# Fitting a minibinder to the HigA antitoxin

How does a small helical protein cover an oily surface that has charges along its rim? This site on a bacterial HigA family addiction module antitoxin mixes aliphatic and aromatic side chains with carboxylates and amides. A binder must displace water from the nonpolar groups without stranding the polar ones. All structures and binding effects discussed here are computed, and none has been measured.

Target sequence: MKKLMNVHPGEILSDVIEELGISTYRLAKETHIPASNLYDIIAGKRGITADISVRLGRFFEQSDQFWLNIQNSYEFRK

Starting minibinder, 80 residues: PSEEIKEKIKEIKERIEAMKKALKNKELVRVLKQIPIVSVLIVGLLKKFELSPETRKEVMDLQAQLEKVANDMLEELMKQ

In the starting model, the binder's second helix lies across target Ile12, Val16, Leu20, Phe60, Phe66 and Ile70. Its first helix reaches target Glu19, and its third meets target Leu4. Each trial edits the incumbent, the best binder so far, and edits carry forward only when they improve on it.

## The target's N-terminus and acidic rim

Should the Leu28Tyr variant bind worse than the starting design? No, it is predicted to bind better, and it becomes the incumbent. Leu28, on the binder's second helix, has no lasting contact with the target, whereas tyrosine rests against target Leu4. The longer, flat side chain plausibly covers a nonpolar surface that leucine cannot reach.

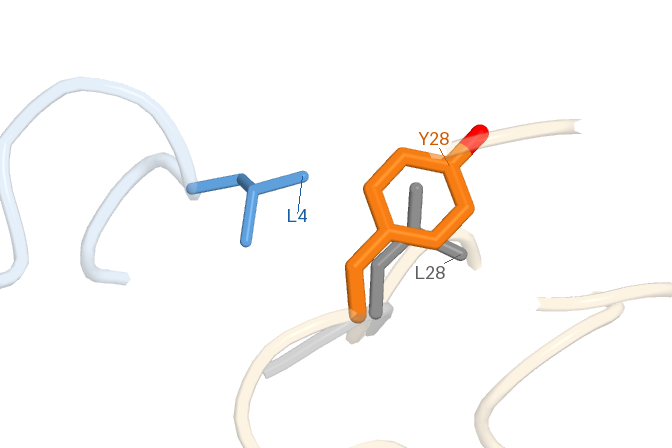
Leu28Tyr beside target Leu4, with the old side chain in gray, the new one in orange and the target residue in blue. The close-ups each come from a single predicted structure, whose polar contacts are dashed; the description keeps to bonds found in a majority of the models.

What happens to affinity when Arg15Glu is introduced? Predicted affinity falls sharply. Arg15, on the binder's first helix, forms a salt bridge with target Glu19. Glutamate finds no steady partner, and the binder docks differently. Replacing an attraction with a repulsion between carboxylates is the likely cause.

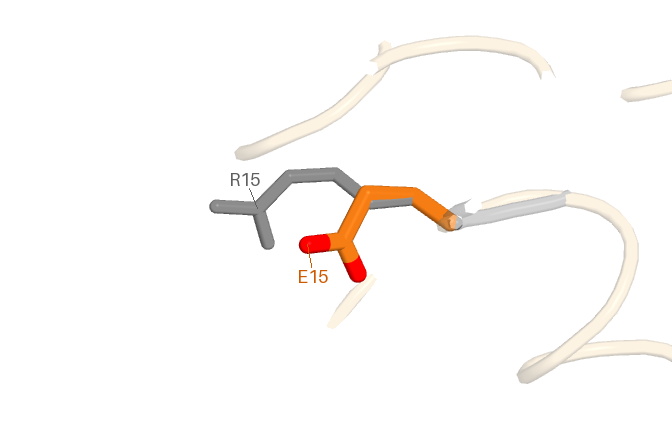
Arg15Glu, with the old binder superimposed on the new pose.

## The hydrophobic patch and its flanks

What is the binding verdict on Tyr28Gly/Leu32Val/Leu77Ile? Unfavorable: binding is predicted to weaken. Glycine gives up the ring's contact with target Leu4 and only grazes Met1. Binder Leu32 sits among target Ile12, Phe66 and Ile70; the shorter valine keeps only Ile70 of these, while picking up Leu4. On the third helix, isoleucine loses Leu77's hold on target Leu4, Asn69, Ile70 and Ser73. Packing thins at every edited position, so no single edit takes the blame.

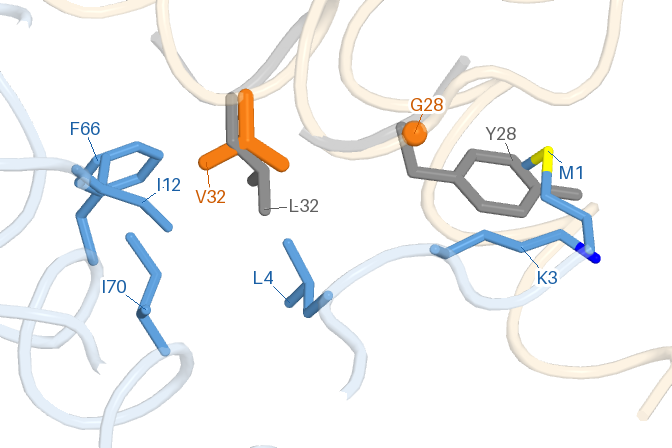
Leu32Val and Tyr28Gly, with target Met1, Leu4, Ile12, Phe66 and Ile70.

Would you expect Leu32Phe to bind worse than the incumbent? Yes, far worse in the prediction. The ring still meets target Phe66 and Ile70, but trades Ile12 for Met5, and binder Val29 parts from target Val7. Both side chains are hydrophobic, which suggests that this spot selects for shape.

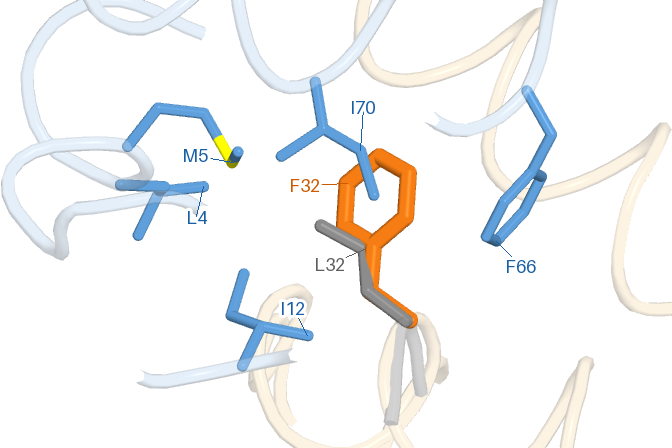
Leu32Phe among target Leu4, Met5, Ile12, Phe66 and Ile70.

How does affinity respond to Glu27Asp/Gln34Trp/Ile37Leu? Computed affinity drops steeply. In the incumbent, the loop residue Glu27 touches target Met1, Gln34 brushes target Glu19, and Ile37 lies against target Val16, Glu19 and Leu20. The variant adopts another pose, in which none of the new residues holds a contact. Altered branching at position 37 or the bulk of tryptophan could be responsible, but the trial cannot separate the edits.

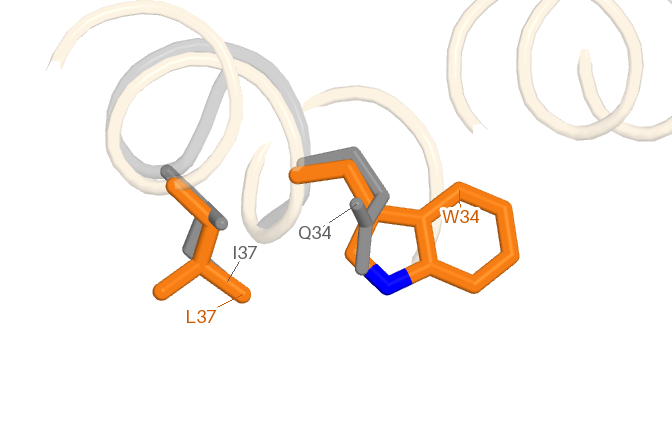
Ile37Leu and Gln34Trp, with the old binder overlaid on the new pose.

What is the verdict on Leu77Pro? Unfavorable, with weaker predicted binding. Proline keeps none of leucine's contacts with target Leu4, Asn69, Ile70 and Ser73. The pose shifts, and binder Gln80 loses its backbone hydrogen bond to target Arg77. Proline has little reach and no backbone NH, so it may both remove packing and unsettle the end of the third helix.

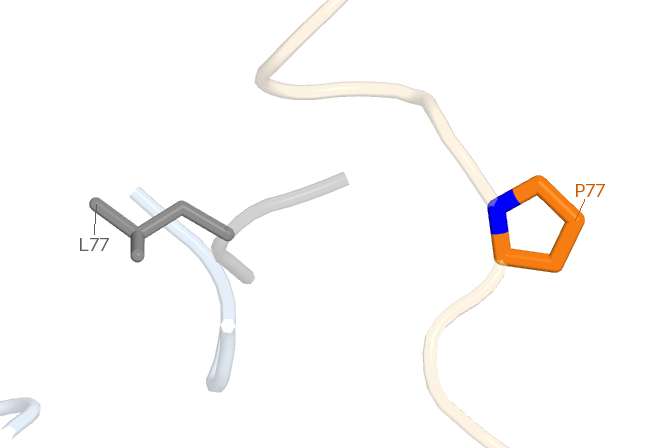
Leu77Pro, with the old binder aligned to the new pose.

Should Leu32Ala/Ser39Tyr/Leu74Glu bind worse than the incumbent? Yes, it is expected to bind far worse. Alanine retains target Ile12 but loses Phe66 and Ile70. Farther along the second helix, serine's hydrogen bond to the backbone of target Glu61 gives way to tyrosine lying against Glu61 and Gln62. On the third helix, Leu74 leans on target Asn69, while glutamate hydrogen-bonds to it and meets Phe66. A gap at binder position 32 and a charge beside the oily patch are both plausible costs.

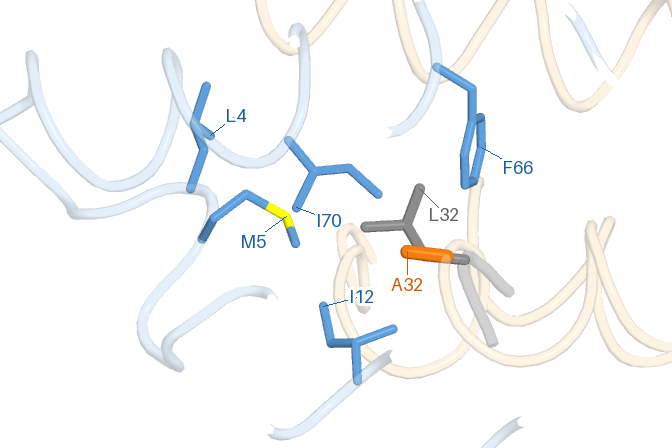
Leu32Ala, with target Leu4, Met5, Ile12, Phe66 and Ile70.

What happens to affinity with Val40Leu? It holds steady in the model, so valine stays. Binder Val40, on the second helix, touches target Leu20 and Phe60, while leucine keeps only Phe60. This end of the patch seems to accept either aliphatic shape.

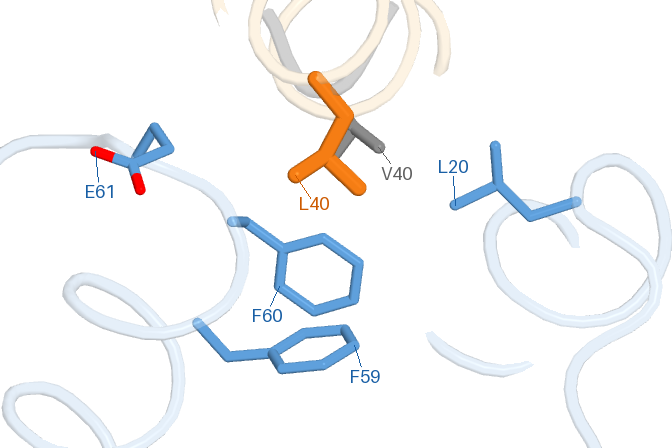
Val40Leu near target Leu20, Phe59, Phe60 and Glu61.

## Around the target's Leu4 and Phe66

How should we judge Tyr28Val? Unfavorably: modelled binding is weaker. Valine only skims target Leu4, where tyrosine makes steady contact, and neighboring binder Val29 loses target Val7. With leucine also falling behind tyrosine here, reach or a broad ring appears to matter more than hydrophobicity alone.

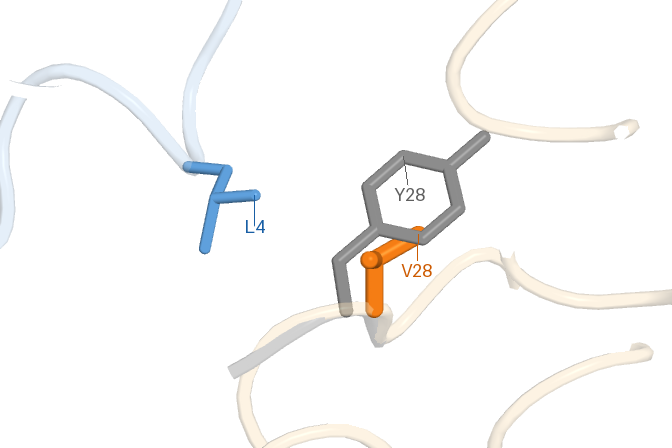
Tyr28Val beside target Leu4.

Should the Ile35Leu variant bind worse than the incumbent? No, the prediction is about the same, and isoleucine stays. Either isomer reaches from the second helix to target Phe66. Residue 35 of the binder gains a backbone hydrogen bond with target Gln62, while binder Leu74 and Leu77 lose target Asn69. These changes may cancel, or may simply matter little.

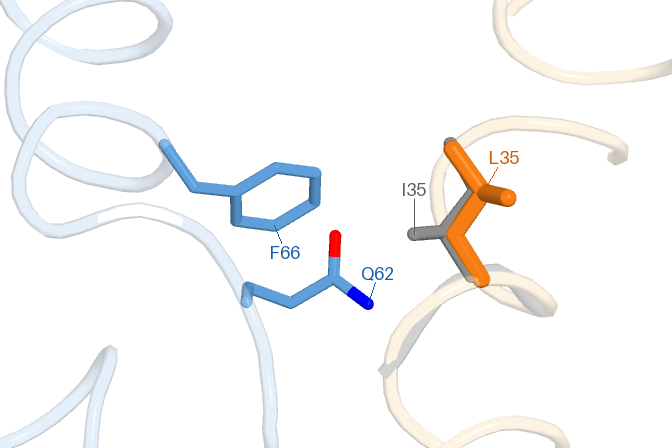
Ile35Leu with target Gln62 and Phe66.

What does Leu77Val do to affinity? Predicted affinity falls. Valine keeps target Leu4 and adds Met1, but no longer reaches Asn69, Ile70 or Ser73. The backbone hydrogen bond between binder Gln80 and target Arg77 also goes. Leucine seems suited to spanning the gap between the target's N-terminal loop and the helix opposite.

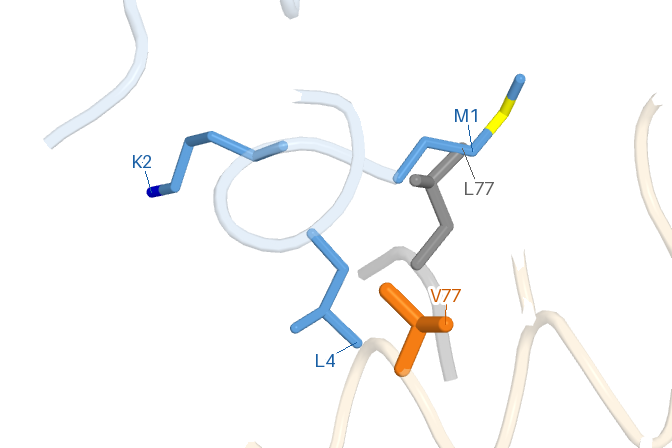
Leu77Val with target Met1, Lys2 and Leu4, the old binder superimposed on the new pose.

What is the binding verdict on Glu27Met? Indifferent: no real change is predicted, and the edit is set aside. Glutamate in this binder loop rests on target Met1, which methionine scarcely reaches. That contact probably contributes little.

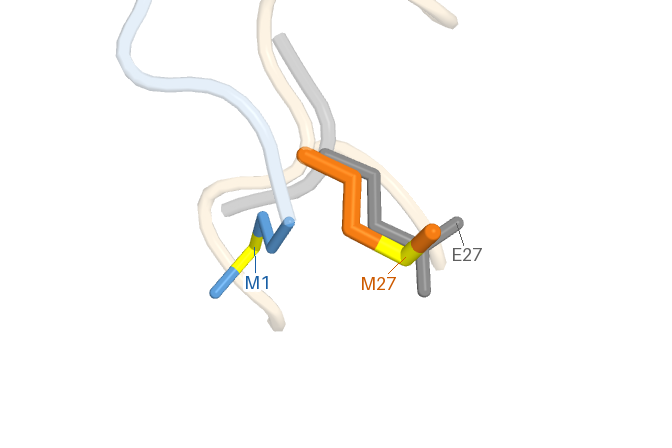
Glu27Met beside target Met1.

Would Leu32Gly bind worse than the incumbent? Yes, its predicted binding is far weaker. Leucine's packing against target Ile12, Phe66 and Ile70 disappears, and the binder settles into a different pose, with glycine only glancing off target Leu4, Met5 and Val7. Glycine can also loosen a helix. Taken with the phenylalanine result, this suggests that Leu32 is a closely fitted anchor for the binder.

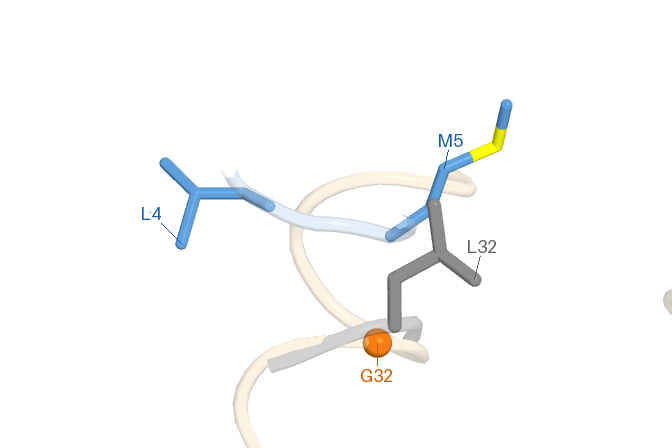
Leu32Gly with target Leu4 and Met5, the old binder overlaid on the new pose.

## The third helix and the polar edges

What happens to affinity when Ile35Ala/Leu74Phe/Lys79Ala is introduced? Computed affinity holds steady, and the incumbent stands. Binder Ala35 still touches target Phe66. Phe74 extends leucine's contact with target Asn69 to Phe66 and Ile70, while Ala79 drops a faint contact with target Arg77. Binder Leu77 meanwhile loses target Asn69 and Ile70, so the ring may redistribute packing more than add to it.

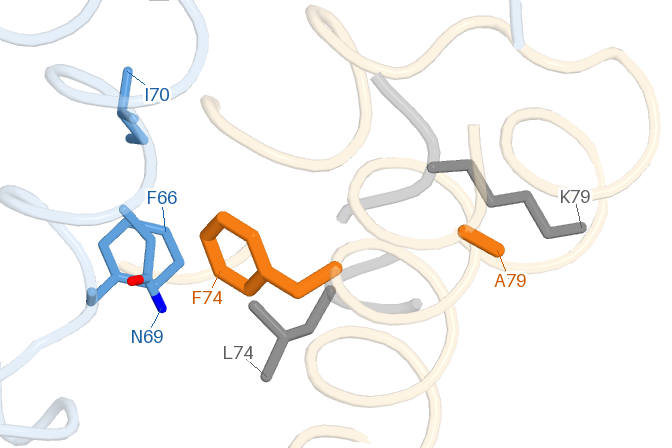
Leu74Phe and Lys79Ala, with target Phe66, Asn69 and Ile70.

And the verdict on Leu74Gln? Indifferent, with predicted binding essentially unchanged, so leucine remains. Glutamine preserves the contact with target Asn69 and adds a hydrogen bond to it. Both amides could otherwise bond to water, which may explain why pairing them brings no clear gain.

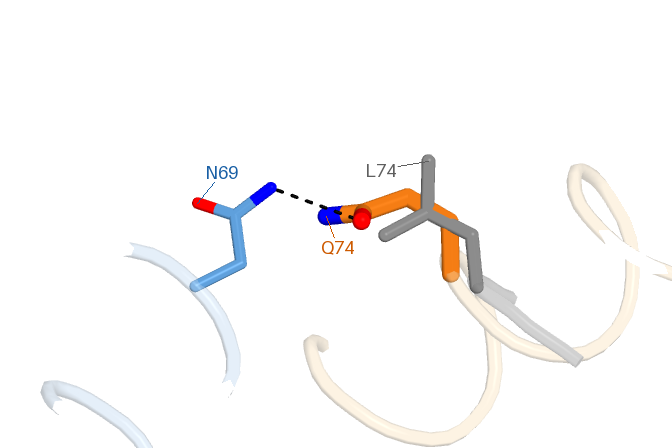
Leu74Gln beside target Asn69.

Should Arg15Glu/Val40Thr/Leu77Met bind worse than the incumbent? Yes, much worse by prediction. The pose changes, and the salt bridge to target Glu19 is gone. Threonine meets target Glu19 in place of Leu20 and Phe60, and methionine leaves leucine's partners for target Arg77. Arg15Glu is very damaging alone and could account for this, so we learn little about its companions.

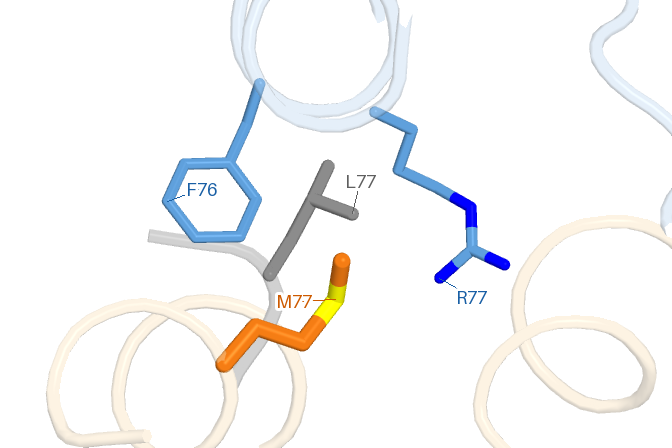
Leu77Met with target Phe76 and Arg77, the old binder aligned to the new pose.

How does affinity respond to Ser39Phe/Val43Ala/Leu74His? Predicted affinity rises, and these edits join Tyr28 in a new incumbent. Phenylalanine exchanges serine's hydrogen bond to the backbone of target Glu61 for packing against Glu61 and Gln62, whose methylene groups can offer a ring some nonpolar surface. Alanine keeps valine's contact with target Glu61, and histidine replaces packing on target Asn69 with a hydrogen bond.

No variant isolates these edits, so the credit belongs to the set. Notice that tyrosine at binder position 39 makes similar contacts in the trial containing Leu32Ala, where any benefit could be masked.

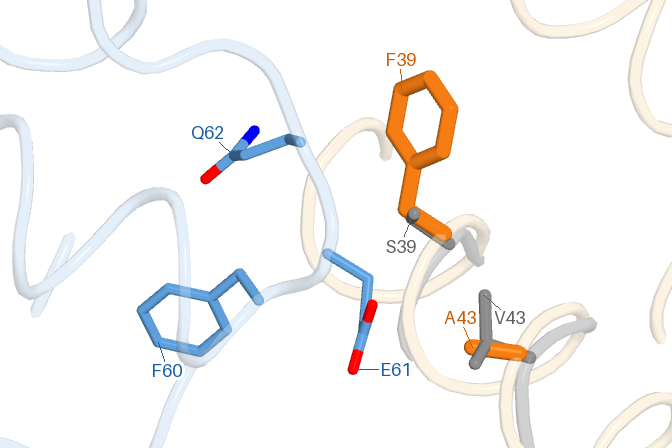
Ser39Phe and Val43Ala, with target Phe60, Glu61 and Gln62.

What is the verdict on Val69Ile? Indifferent: modelled binding matches the new incumbent's closely, and valine stays. Neither side chain at this position on the binder's third helix makes steady contact with the target, so the extra carbon has no evident partner there.

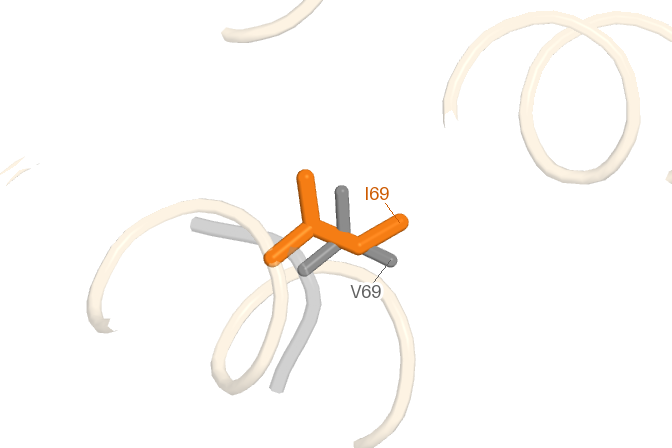
Val69Ile on the binder.

## The central helix and the binder's tail

Should Leu32Met/Ile37Val/Gln80Ile bind worse than the incumbent? Yes, it is predicted to bind worse. Methionine holds target Ile12 and Ile70 but misses Phe66. Valine keeps target Glu19 and Leu20 but misses Val16. At the binder's tail, isoleucine retains the backbone hydrogen bond to target Arg77 while losing glutamine's packing against Leu4 and Arg77. Binder His74 also loses its hydrogen bond to target Asn69. Any of these losses could contribute.

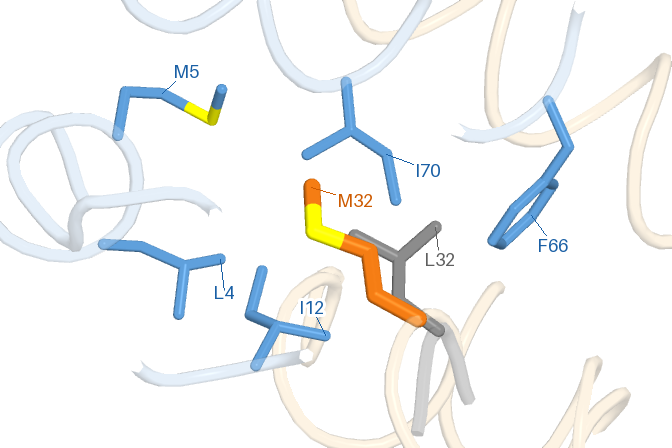
Leu32Met among target Leu4, Met5, Ile12, Phe66 and Ile70.

## The whole interface

The best design carries Leu28Tyr/Ser39Phe/Val43Ala/Leu74His. It is predicted to bind far better than the start, and its interface is modelled with confidence.

Final sequence: PSEEIKEKIKEIKERIEAMKKALKNKEYVRVLKQIPIVFVLIAGLLKKFELSPETRKEVMDLQAQLEKVANDMHEELMKQ

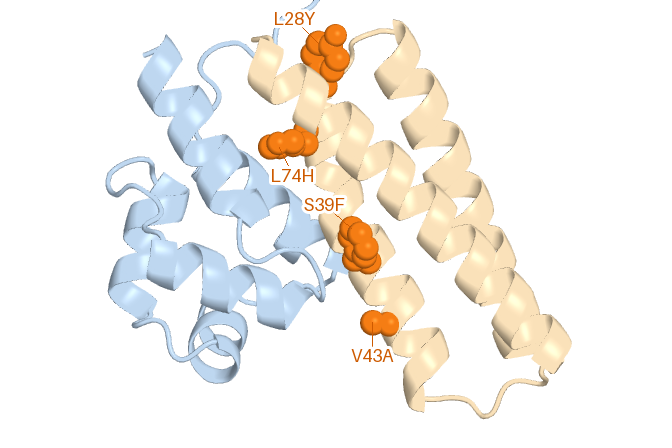
The final complex, with the target in pale blue, the binder in pale orange and the side chains that differ from the start as orange spheres.

So what does this target want from a binder? The predictions favor a closely fitted nonpolar helix, with Leu32 seated among target Ile12, Phe66 and Ile70. Binder Ile35, Pro36, Ile37 and Val40 extend that face over target Val16, Leu20, Phe60, Phe66 and Trp67, and positions 35 and 40 both tolerate leucine. Around this core, the models favor a positive Arg15 opposite target Glu19, an aromatic Tyr28 against target Leu4, and Leu77 reaching from target Leu4 to Asn69 and Ser73.

At the polar edge, they favor binder Phe39, Ala43 and His74 as a set, although position 74 accepts varied chemistry. Binder Lys33 and Lys47 form modelled salt bridges with target Asp15 and Glu61, respectively, but no trial tests them. The changes to avoid in the binder, on these predictions, are a negative charge at position 15, a smaller or aromatic residue at 32, a short side chain at 28, and valine or proline at 77.